# Reading a Nanobody Interface on a YybH Family Protein

The target is a YybH family protein from Alphaproteobacteria; the sequence shown may be only one domain of it. The binder is a nanobody, a single antibody domain that usually makes contact through three loops, CDR1, CDR2 and CDR3. Both chains are numbered sequentially from their first residue.

Target sequence: MNAAQTPEELHQDLARAYGARDLDGLLALFEADATLVLQPGAFARGSGEIRTALAGFLQLGGVMAVETIEVVPAGDCALTRTFWSIAEAGETKLSAHGVEILHKGEDGRWRFLLDHPFGGDEQARP

Starting nanobody sequence: QVQLQESGGGLVQAGGSLRLSCAASGSISFIFYTGWYRQAPGKQRELLASILSMDITSYADSVKDRFTISRDNAKNTVYLQINSLKPEDTAVYYCNSYIIEDDDGFDEYWGQGTQVTVSS

Predicted complex (target, then binder):
Amino acid sequence: MNAAQTPEELHQDLARAYGARDLDGLLALFEADATLVLQPGAFARGSGEIRTALAGFLQLGGVMAVETIEVVPAGDCALTRTFWSIAEAGETKLSAHGVEILHKGEDGRWRFLLDHPFGGDEQARP
Amino acid sequence: QVQLQESGGGLVQAGGSLRLSCAASGSISFIFYTGWYRQAPGKQRELLASILSMDITSYADSVKDRFTISRDNAKNTVYLQINSLKPEDTAVYYCNSYIIEDDDGFDEYWGQGTQVTVSS
Repeated sequence: MNAAQTPEELHQDLARAYGARDLDGLLALFEADATLVLQPGAFARGSGEIRTALAGFLQLGGVMAVETIEVVPAGDCALTRTFWSIAEAGETKLSAHGVEILHKGEDGRWRFLLDHPFGGDEQARP
Repeated sequence: QVQLQESGGGLVQAGGSLRLSCAASGSISFIFYTGWYRQAPGKQRELLASILSMDITSYADSVKDRFTISRDNAKNTVYLQINSLKPEDTAVYYCNSYIIEDDDGFDEYWGQGTQVTVSS
């Protein structure tokens, strides 16, 4: 059994790496050429920019939880929807619905190809 | 090239208020995160308030009823309103921002700090 063999396991790995403050572990969950959406119209592209963005997210502190809402497979890719939250001392400080495109590599592991942490909320379009 | 400059500090009597500003200048495309921190002599630096993209804010429990973070995107400026000040709020206040630059840079920046002194 392999922990990152499913989209759900990738989401659990994300939450775990966040809670451990493991920036390298977080970055490893992304494809080298991935895109992380910071808000509509603003992106971090590739490992260097994504590392900076993840470091910024870690400044929020707290403990992350990620619930996989939906997985829609498409060959070696999948569209996923999540509900995630950050809590501190048992109080939720932030929660949002994310939308992701995942890619399954030749090593059988799922990674983020595109991650939009706020993509599932009723955010007004630009 | 990108610079953060804090302002708005000073001497104030207990119970007073100040508005701190963190102005970003340079070739800025987008400010992703700004956090306000403080450090008193002999103490560790403490995160007080932060604002992330999409105007998501967070506050330390010690200040959440007295401090408010906000931003003005047109001026590339983040504010920290600090009310009901106490002598224990005396510290140097710093801003920290993660900024996407016009030339595809995406880096962390710190201001030099602004002194807040609260007299009893």

The site joins a helical surface of the target (Glu49, Thr52, Ala53, Ala55, Gly56, Phe57, Gln59, Leu60) to neighbouring strands (Leu38, Gln39, Ala42, Phe43, Ala44, Lys93, Leu94), with Phe118 in a nearby loop. Much of it is nonpolar, with polar and charged residues among the greasy ones.

In the starting design, the binder's CDR1 brings Phe30, Phe32 and Tyr33 to this surface, CDR2 brings Leu52 to Ser58, and CDR3 brings Tyr98, Ile100 and Phe106. Every structure and outcome below is computed: a structure prediction model judges the interface, and no laboratory has tested it. Each round edits the parent, the best design so far.

## 1. S53P and I100L

With S53P in CDR2 and I100L in CDR3, predicted binding is far stronger, and both edits carry forward into a new parent. The side chain of Ser53 hydrogen-bonds to the backbone of the target's Leu38; Pro53 instead rests against Leu38. Leu100 touches Leu38, Phe43 and Glu49 only lightly, where Ile100 sat firmly on Leu38. Binder Leu52 gains contact with target Leu60. A nonpolar proline probably suits Leu38, but the two edits are not separated.

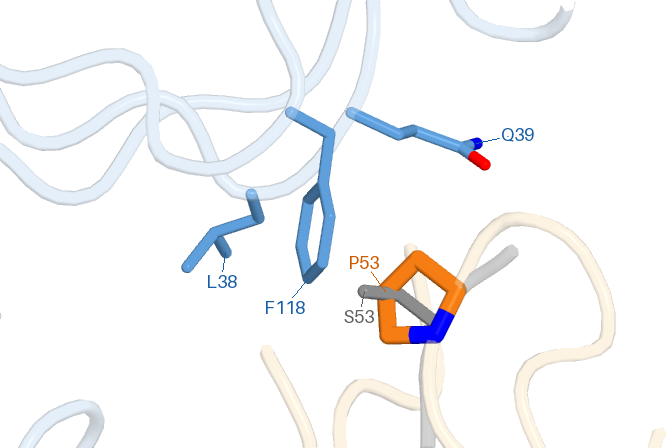
S53P in close-up, with the old side chain gray, the new one orange and target residues Leu38, Gln39 and Phe118 blue. These views use one predicted model apiece and draw its polar contacts as dashes; the text counts only contacts that most of the models share.

## 2. M54R and S58K

M54R and S58K, both in CDR2, give a design that ranks lower than the parent, which stays. Met54 makes only light contact with target Gln39 and Pro40, while Arg54 lies against Phe118. Ser58 barely meets Lys93; Lys58 reaches Leu60, hydrogen-bonds to its backbone and forms a salt bridge with Glu88. Binder Tyr98 loses its packing against Gln59. These contacts look like a net gain, so they do not explain the lower ranking.

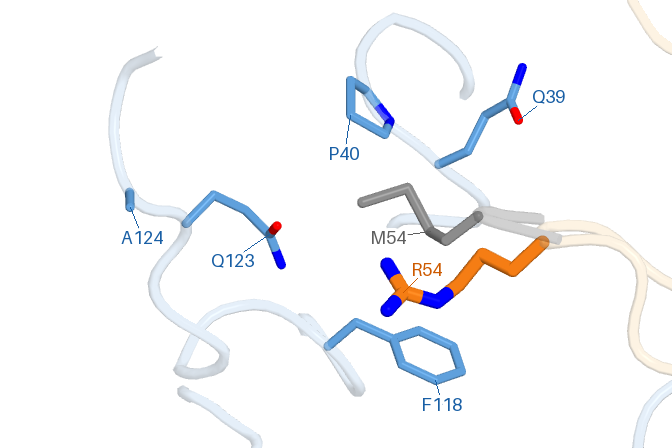
M54R beside target residues Gln39, Pro40, Phe118, Gln123 and Ala124.

## 3. Y33S and D104R

Y33S in CDR1 and D104R in CDR3 make a design expected to be a far weaker binder, and the parent is kept. In the parent, Tyr33 covers target Gly56, Gln59 and Leu60, while Asp104 sits near Glu49, another negative charge. The model does not settle on a placement for the variant, so its new contacts cannot be read. Serine is much smaller than tyrosine, and that lost surface may matter, though D104R could also contribute.

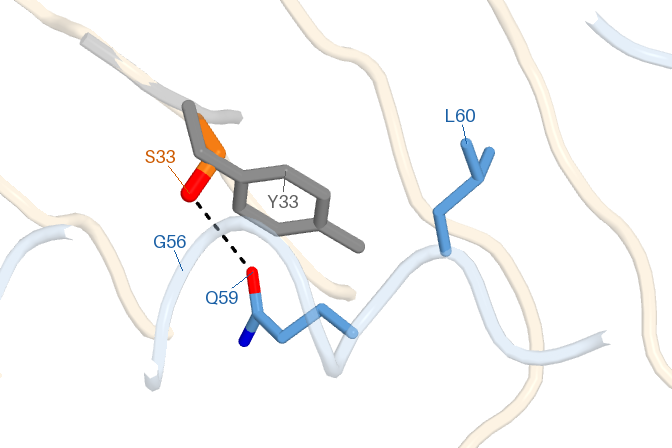
Y33S beside target residues Gly56, Gln59 and Leu60.

## 4. M54G and S58K

For M54G together with S58K, predicted affinity is far lower, and neither edit is kept. Both parent residues touch the target lightly: Met54 at Gln39 and Pro40, Ser58 at Lys93. The variant has no reliable modelled position, so what Gly54 and Lys58 do is unknown. Glycine has no side chain to offer, which may be part of the cost, but the pair leaves the cause open.

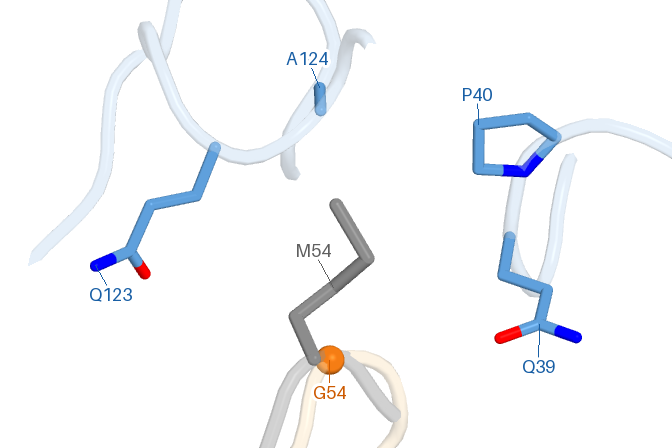
M54G, laid onto the earlier design's pose, beside target residues Gln39, Pro40, Gln123 and Ala124.

## 5. F30A and F32Y

F30A and F32Y, both in CDR1, weaken predicted binding, so the parent stands. Phe30 lies across target Leu38, Gln39 and Ala42; Ala30 keeps only a light touch on Gln39 and Ala42. Tyr32 stays against Leu38 and Ala53 but loses Phe57. Binder Tyr98 also loses its hydrogen bond to Gln59. The likely reason is reduced nonpolar contact, to which both edits may contribute.

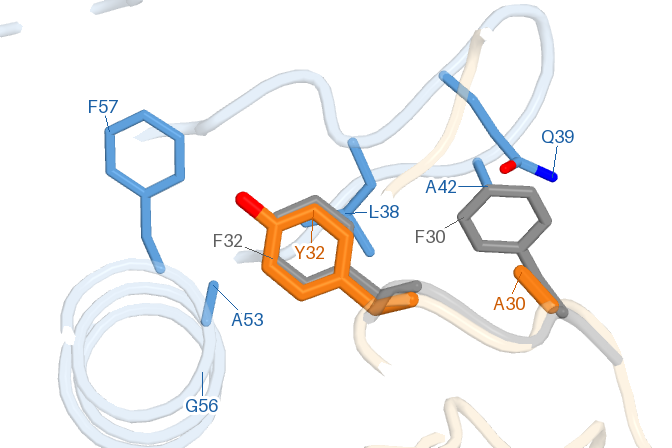
F30A and F32Y beside target residues Leu38, Gln39, Ala42, Ala53, Gly56 and Phe57.

## 6. F32D and Y98V

F32D in CDR1 and Y98V in CDR3 rank far lower, leaving the parent unchanged. Phe32 sits among target Leu38, Ala53 and Phe57. Tyr98 covers Thr52, Ala55, Gly56 and Gln59, and hydrogen-bonds to Gln59. No trustworthy arrangement emerges for the variant. A negative charge is a poor match for the nonpolar surroundings of position 32, a plausible reason for the drop, although valine also removes tyrosine's ring and hydroxyl.

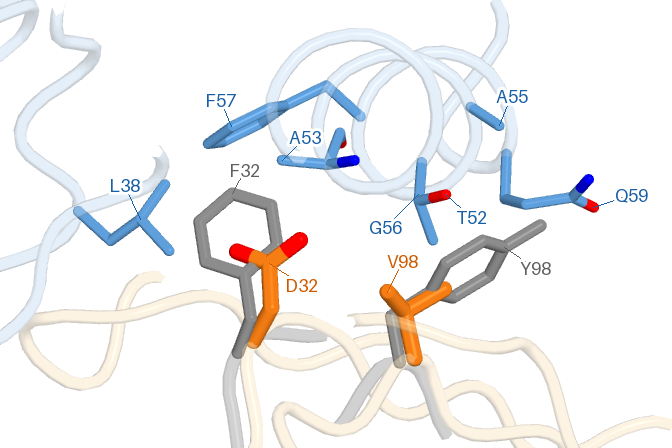
F32D and Y98V beside target residues Leu38, Thr52, Ala53, Ala55, Gly56, Phe57 and Gln59.

## 7. F106N and D107Y

F106N and D107Y, neighbours in CDR3, yield a design with weaker predicted binding; the parent remains. Phe106 rests against target Leu38, Ala44, Glu49, Thr52 and Ala53, and its backbone hydrogen-bonds to Thr52. Asn106 holds no lasting contact. Tyr107 does settle on Thr52, and binder Leu100 gains Ala44 and Glu49, but Tyr37 loses its hydrogen bond to Gln59. The new contacts probably do not replace the broad nonpolar surface of Phe106.

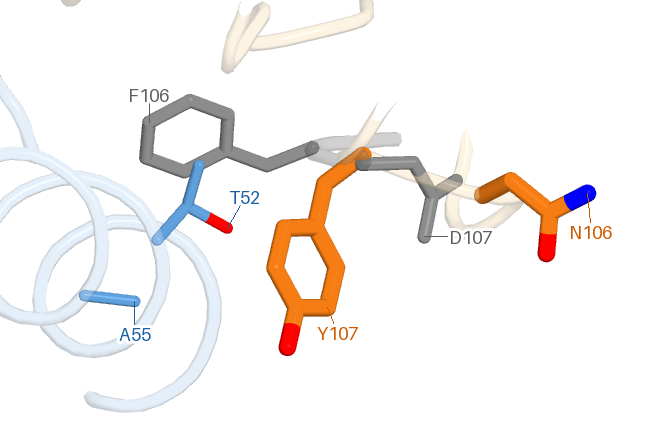
D107Y and F106N, with the old binder laid onto the new pose, beside target residues Thr52 and Ala55.

## 8. F106G and E108D

With F106G and E108D in CDR3, the design is expected to be a far weaker binder, and the parent carries on. Phe106 has the same broad contacts as before, whereas Glu108 only brushes target Thr52. The variant's position is too uncertain to read. Glycine removes the whole aromatic side chain, the more obvious loss, since E108D keeps the charge and merely shortens the residue.

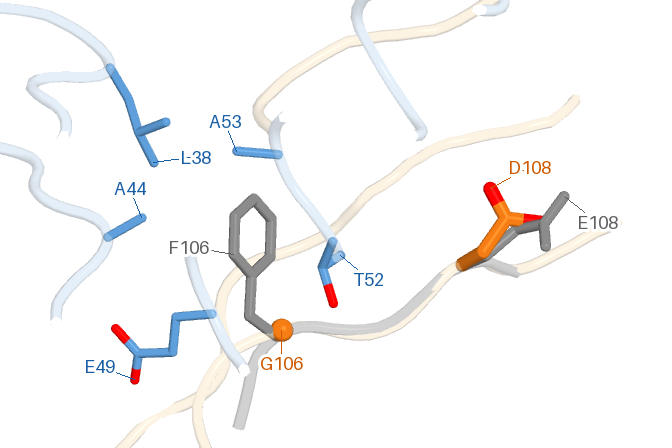
F106G and E108D, laid onto the earlier design's pose, beside target residues Leu38, Ala44, Glu49, Thr52 and Ala53.

## 9. L52R and M54D

L52R and M54D, both in CDR2, bring predicted affinity far down, and the parent is retained. Leu52 lies against target Leu60, and Met54 lightly meets Gln39 and Pro40. Once more the model offers no dependable pose. Each edit swaps a nonpolar side chain for a charged one, which may suit this surface poorly; which of them matters more is unresolved.

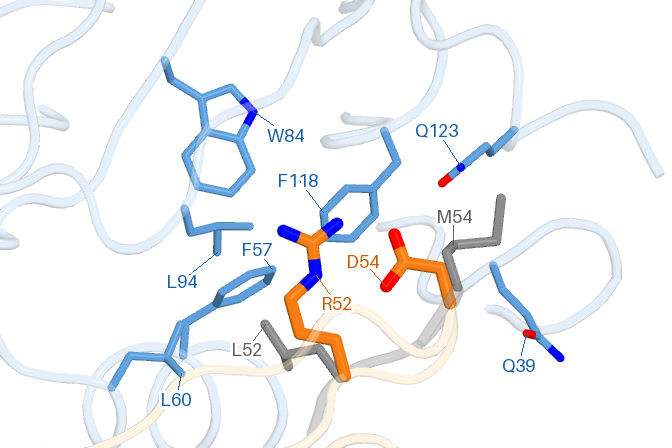
L52R and M54D, laid onto the earlier design's pose, beside target residues Gln39, Phe57, Leu60, Trp84, Leu94, Phe118 and Gln123.

## 10. L52Y and F106I

L52Y in CDR2 and F106I in CDR3 rank below the parent, which is unchanged. Tyr52 appears well placed: its side chain hydrogen-bonds to the backbone of target Gly56, Phe57 and Leu60, and it lies against Phe57 and Leu60. Ile106 keeps Glu49, Thr52 and Ala53 but gives up Leu38, Ala44 and the backbone hydrogen bond to Thr52. Isoleucine lacks phenylalanine's ring, and that loss may outweigh what Tyr52 adds.

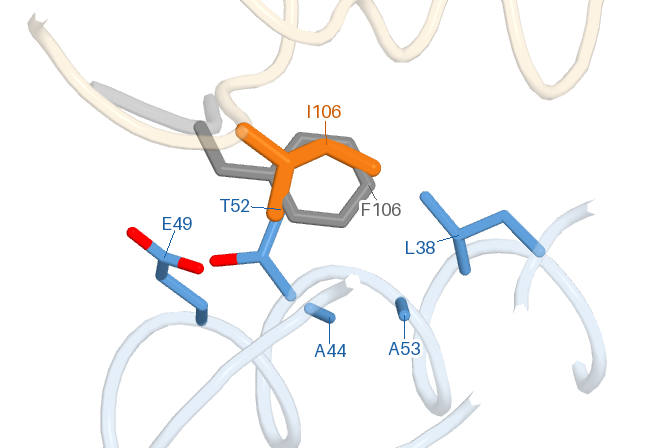
F106I beside target residues Leu38, Ala44, Glu49, Thr52 and Ala53.

## 11. M54R and Y98Q

M54R in CDR2 and Y98Q in CDR3 strengthen predicted binding, and both join the new parent. Arg54 lies against target Phe118. Gln98 gives up Tyr98's contacts with Ala55, Gly56 and Gln59, but its side chain hydrogen-bonds to the backbone of Thr52. Elsewhere, binder Leu47 meets Gln59, Ile56 meets Leu60, and the side chain of Ser58 hydrogen-bonds to the backbone of Leu60. Tyr37 loses its hydrogen bond to Gln59. Glutamine's polarity probably helps at Thr52, though the gain belongs to the pair.

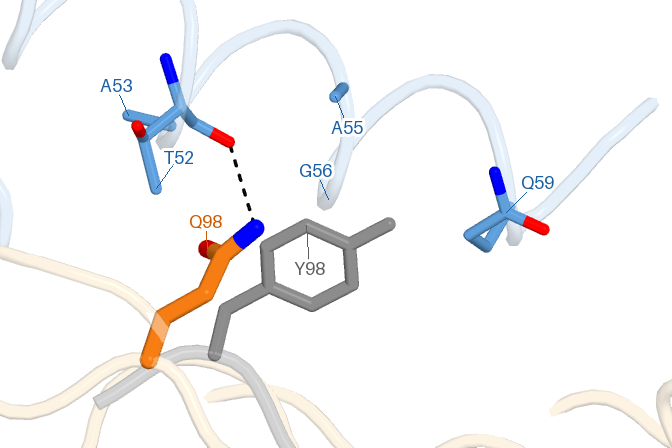
Y98Q beside target residues Thr52, Ala53, Ala55, Gly56 and Gln59.

## 12. F30Y and S58K

F30Y in CDR1 and S58K in CDR2 lower predicted affinity, so the parent from round 11 stays. Tyr30 keeps all of Phe30's contacts with target Leu38, Gln39 and Ala42. Lys58 keeps Ser58's contacts with Leu60 and adds a salt bridge to Glu88, but trades a hydrogen bond with Lys93 for a nearby matching charge. That repulsion may offset the salt bridge.

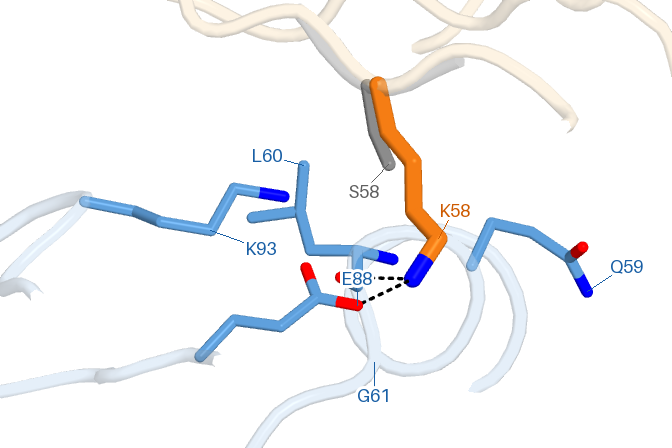
S58K beside target residues Gln59, Leu60, Gly61, Glu88 and Lys93.

## 13. S50H and F106W

S50H in CDR2 and F106W in CDR3 make a far weaker binder by prediction, and neither is kept. Ser50 only grazes target Gln59. Phe106 still touches Leu38, Ala44, Glu49, Thr52 and Ala53, its backbone now hydrogen-bonding to Glu49. The variant has no firm modelled placement. Both new side chains are larger, so crowding is possible, but the contacts cannot confirm it.

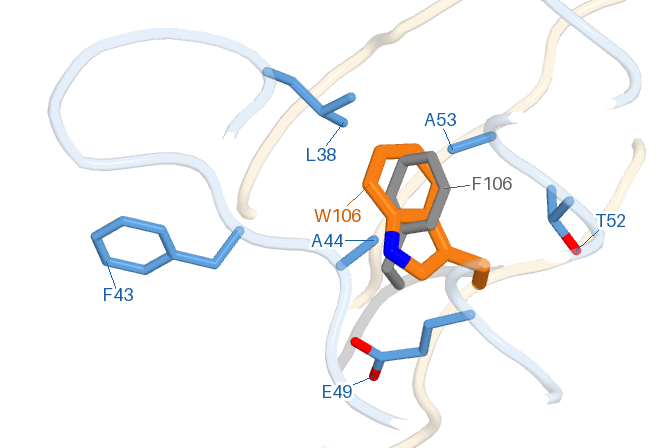
F106W beside target residues Leu38, Phe43, Ala44, Glu49, Thr52 and Ala53.

## 14. F32M and F106I

F32M in CDR1 and F106I in CDR3 produce a design that ranks far lower; the parent holds. Met32 keeps Phe32's contacts with target Leu38, Ala53 and Phe57. Ile106 retains only Glu49 and Thr52, losing Leu38, Ala44, Ala53 and the backbone hydrogen bond to Glu49. The visible losses are at position 106, where a smaller side chain without a ring probably covers less, yet a cost from Met32 is not excluded.

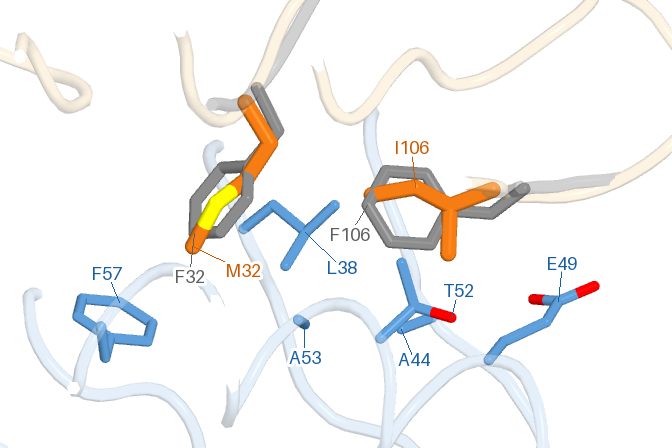
F32M and F106I beside target residues Leu38, Ala44, Glu49, Thr52, Ala53 and Phe57.

## 15. F30Y and I56V

F30Y in CDR1 and I56V in CDR2 leave predicted binding about the same, and the parent is not replaced. Tyr30 again covers target Leu38, Gln39 and Ala42, and Val56 keeps Ile56's contacts with Leu60 and Leu94. New salt bridges link Arg54 to Asp121 and Asp104 to Arg45, without a visible benefit in ranking. Both edits are conservative, which probably explains the small effect.

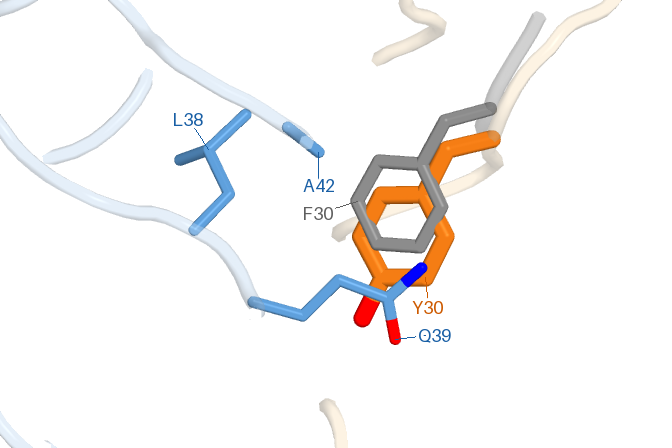
F30Y beside target residues Leu38, Gln39 and Ala42.

## 16. L52F and Q98L

For L52F in CDR2 with Q98L in CDR3, predicted binding is far weaker, and the parent stays. Phe52 keeps target Phe57 and Leu60 and adds Gly56. Leu98 still lies against Thr52 but cannot make glutamine's side-chain hydrogen bond to its backbone. Contacts from binder Tyr33 to Gly56 and Leu47 to Gln59 also go, as does Ser58's hydrogen bond to Leu60. Losing the polar group at 98 may contribute, but the pair is not resolved.

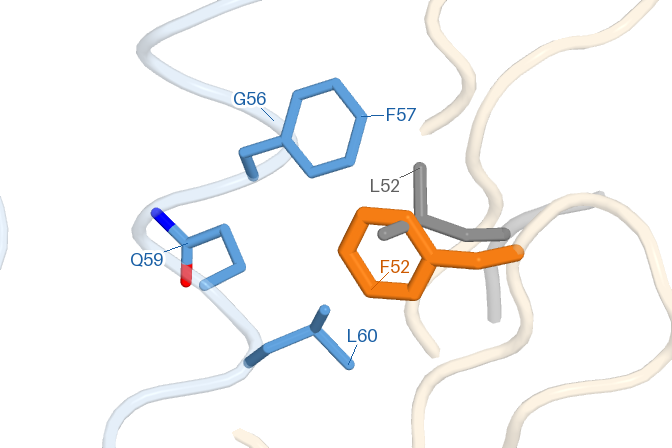
L52F beside target residues Gly56, Phe57, Gln59 and Leu60.

## 17. G105A and F106M

G105A and F106M, adjacent in CDR3, send the predicted ranking far down, and the parent is kept. Ala105 touches target Glu49 as lightly as Gly105 does. Met106 keeps Leu38, Glu49, Ala53 and the backbone hydrogen bond to Glu49, but loses Ala44 and Thr52. Methionine is nonpolar yet has no aromatic ring, which may explain part of the drop; an effect of Ala105 on the loop remains possible.

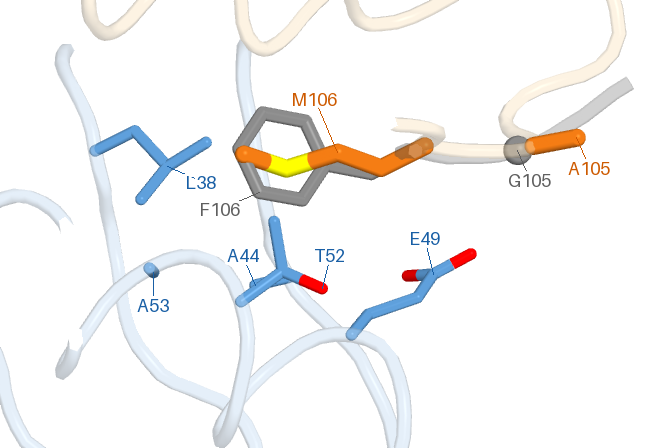
G105A and F106M beside target residues Leu38, Ala44, Glu49, Thr52 and Ala53.

## 18. Y33L and Q98N

Y33L in CDR1 and Q98N in CDR3 are expected to bind far more weakly, so neither is carried forward. Leu33 keeps Tyr33's contacts with target Gly56 and Gln59. Asn98 still rests on Thr52 but loses the side-chain hydrogen bond to its backbone. Asparagine is shorter than glutamine, which may account for that loss, while Leu33's own effect stays unknown.

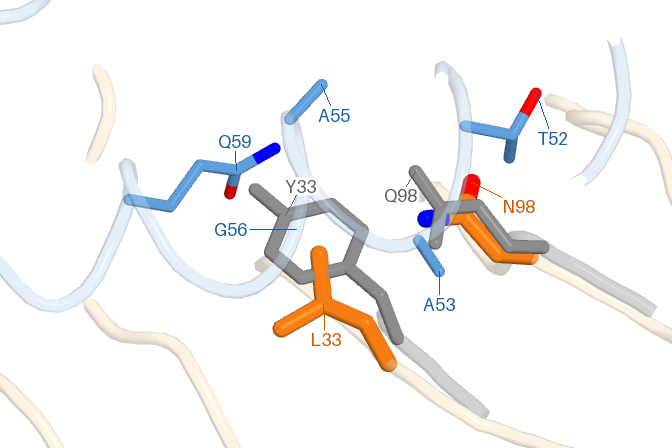
Y33L and Q98N beside target residues Thr52, Ala53, Ala55, Gly56 and Gln59.

## The best design

The best design is the parent set in round 11. It carries S53P, M54R, Y98Q and I100L, and its predicted binding is far stronger than that of the starting nanobody.

Final nanobody sequence: QVQLQESGGGLVQAGGSLRLSCAASGSISFIFYTGWYRQAPGKQRELLASILPRDITSYADSVKDRFTISRDNAKNTVYLQINSLKPEDTAVYYCNSQILEDDDGFDEYWGQGTQVTVSS

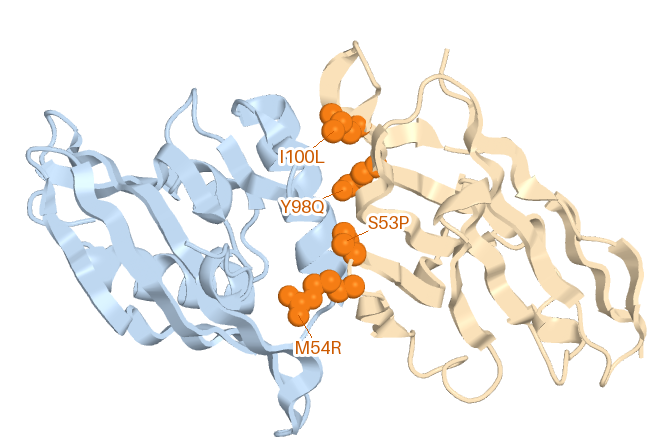
The whole final complex, with the target pale blue, the binder pale orange and the side chains that differ from the start shown as orange spheres.

## What this target wants from a binder

The predictions favor an aromatic core. At position 106, Phe spans target Leu38, Ala44, Glu49, Thr52 and Ala53; Asn, Gly, Ile, Trp and Met all appear in weaker designs, though always beside a second edit. Phe32 follows the same pattern, with Tyr, Asp and Met in weaker pairs. Position 30 seems to accept Phe or Tyr, while Ala appears only in a weaker pair. Tyr33 is worth keeping, since Ser and Leu both come with large drops.

In CDR2, Leu52 is the safest choice: Arg, Tyr and Phe all sit in weaker designs, even where Tyr and Phe add contacts. Pro53 and Leu100 arrive together in a much better design, so their credit is shared. Position 56 appears to tolerate Ile or Val against Leu60 and Leu94. At 54, Arg belongs to the best design but also to one weaker pair; Gly and Asp fare badly in theirs.

Position 98 favors a side chain that can hydrogen-bond to the Thr52 backbone and is long enough to do so. Gln does this in the best design, while Leu and Asn lose the bond. Ser58 is better left alone: Lys ranks lower in all three of its pairings, one of them with F30Y, which looks harmless beside I56V.

The main things to avoid are shrinking the aromatic residues, placing a negative charge at position 32, and trusting added contacts alone. Several weaker designs gain hydrogen bonds or salt bridges, and because every round changes two residues, single edits remain the clearest next test.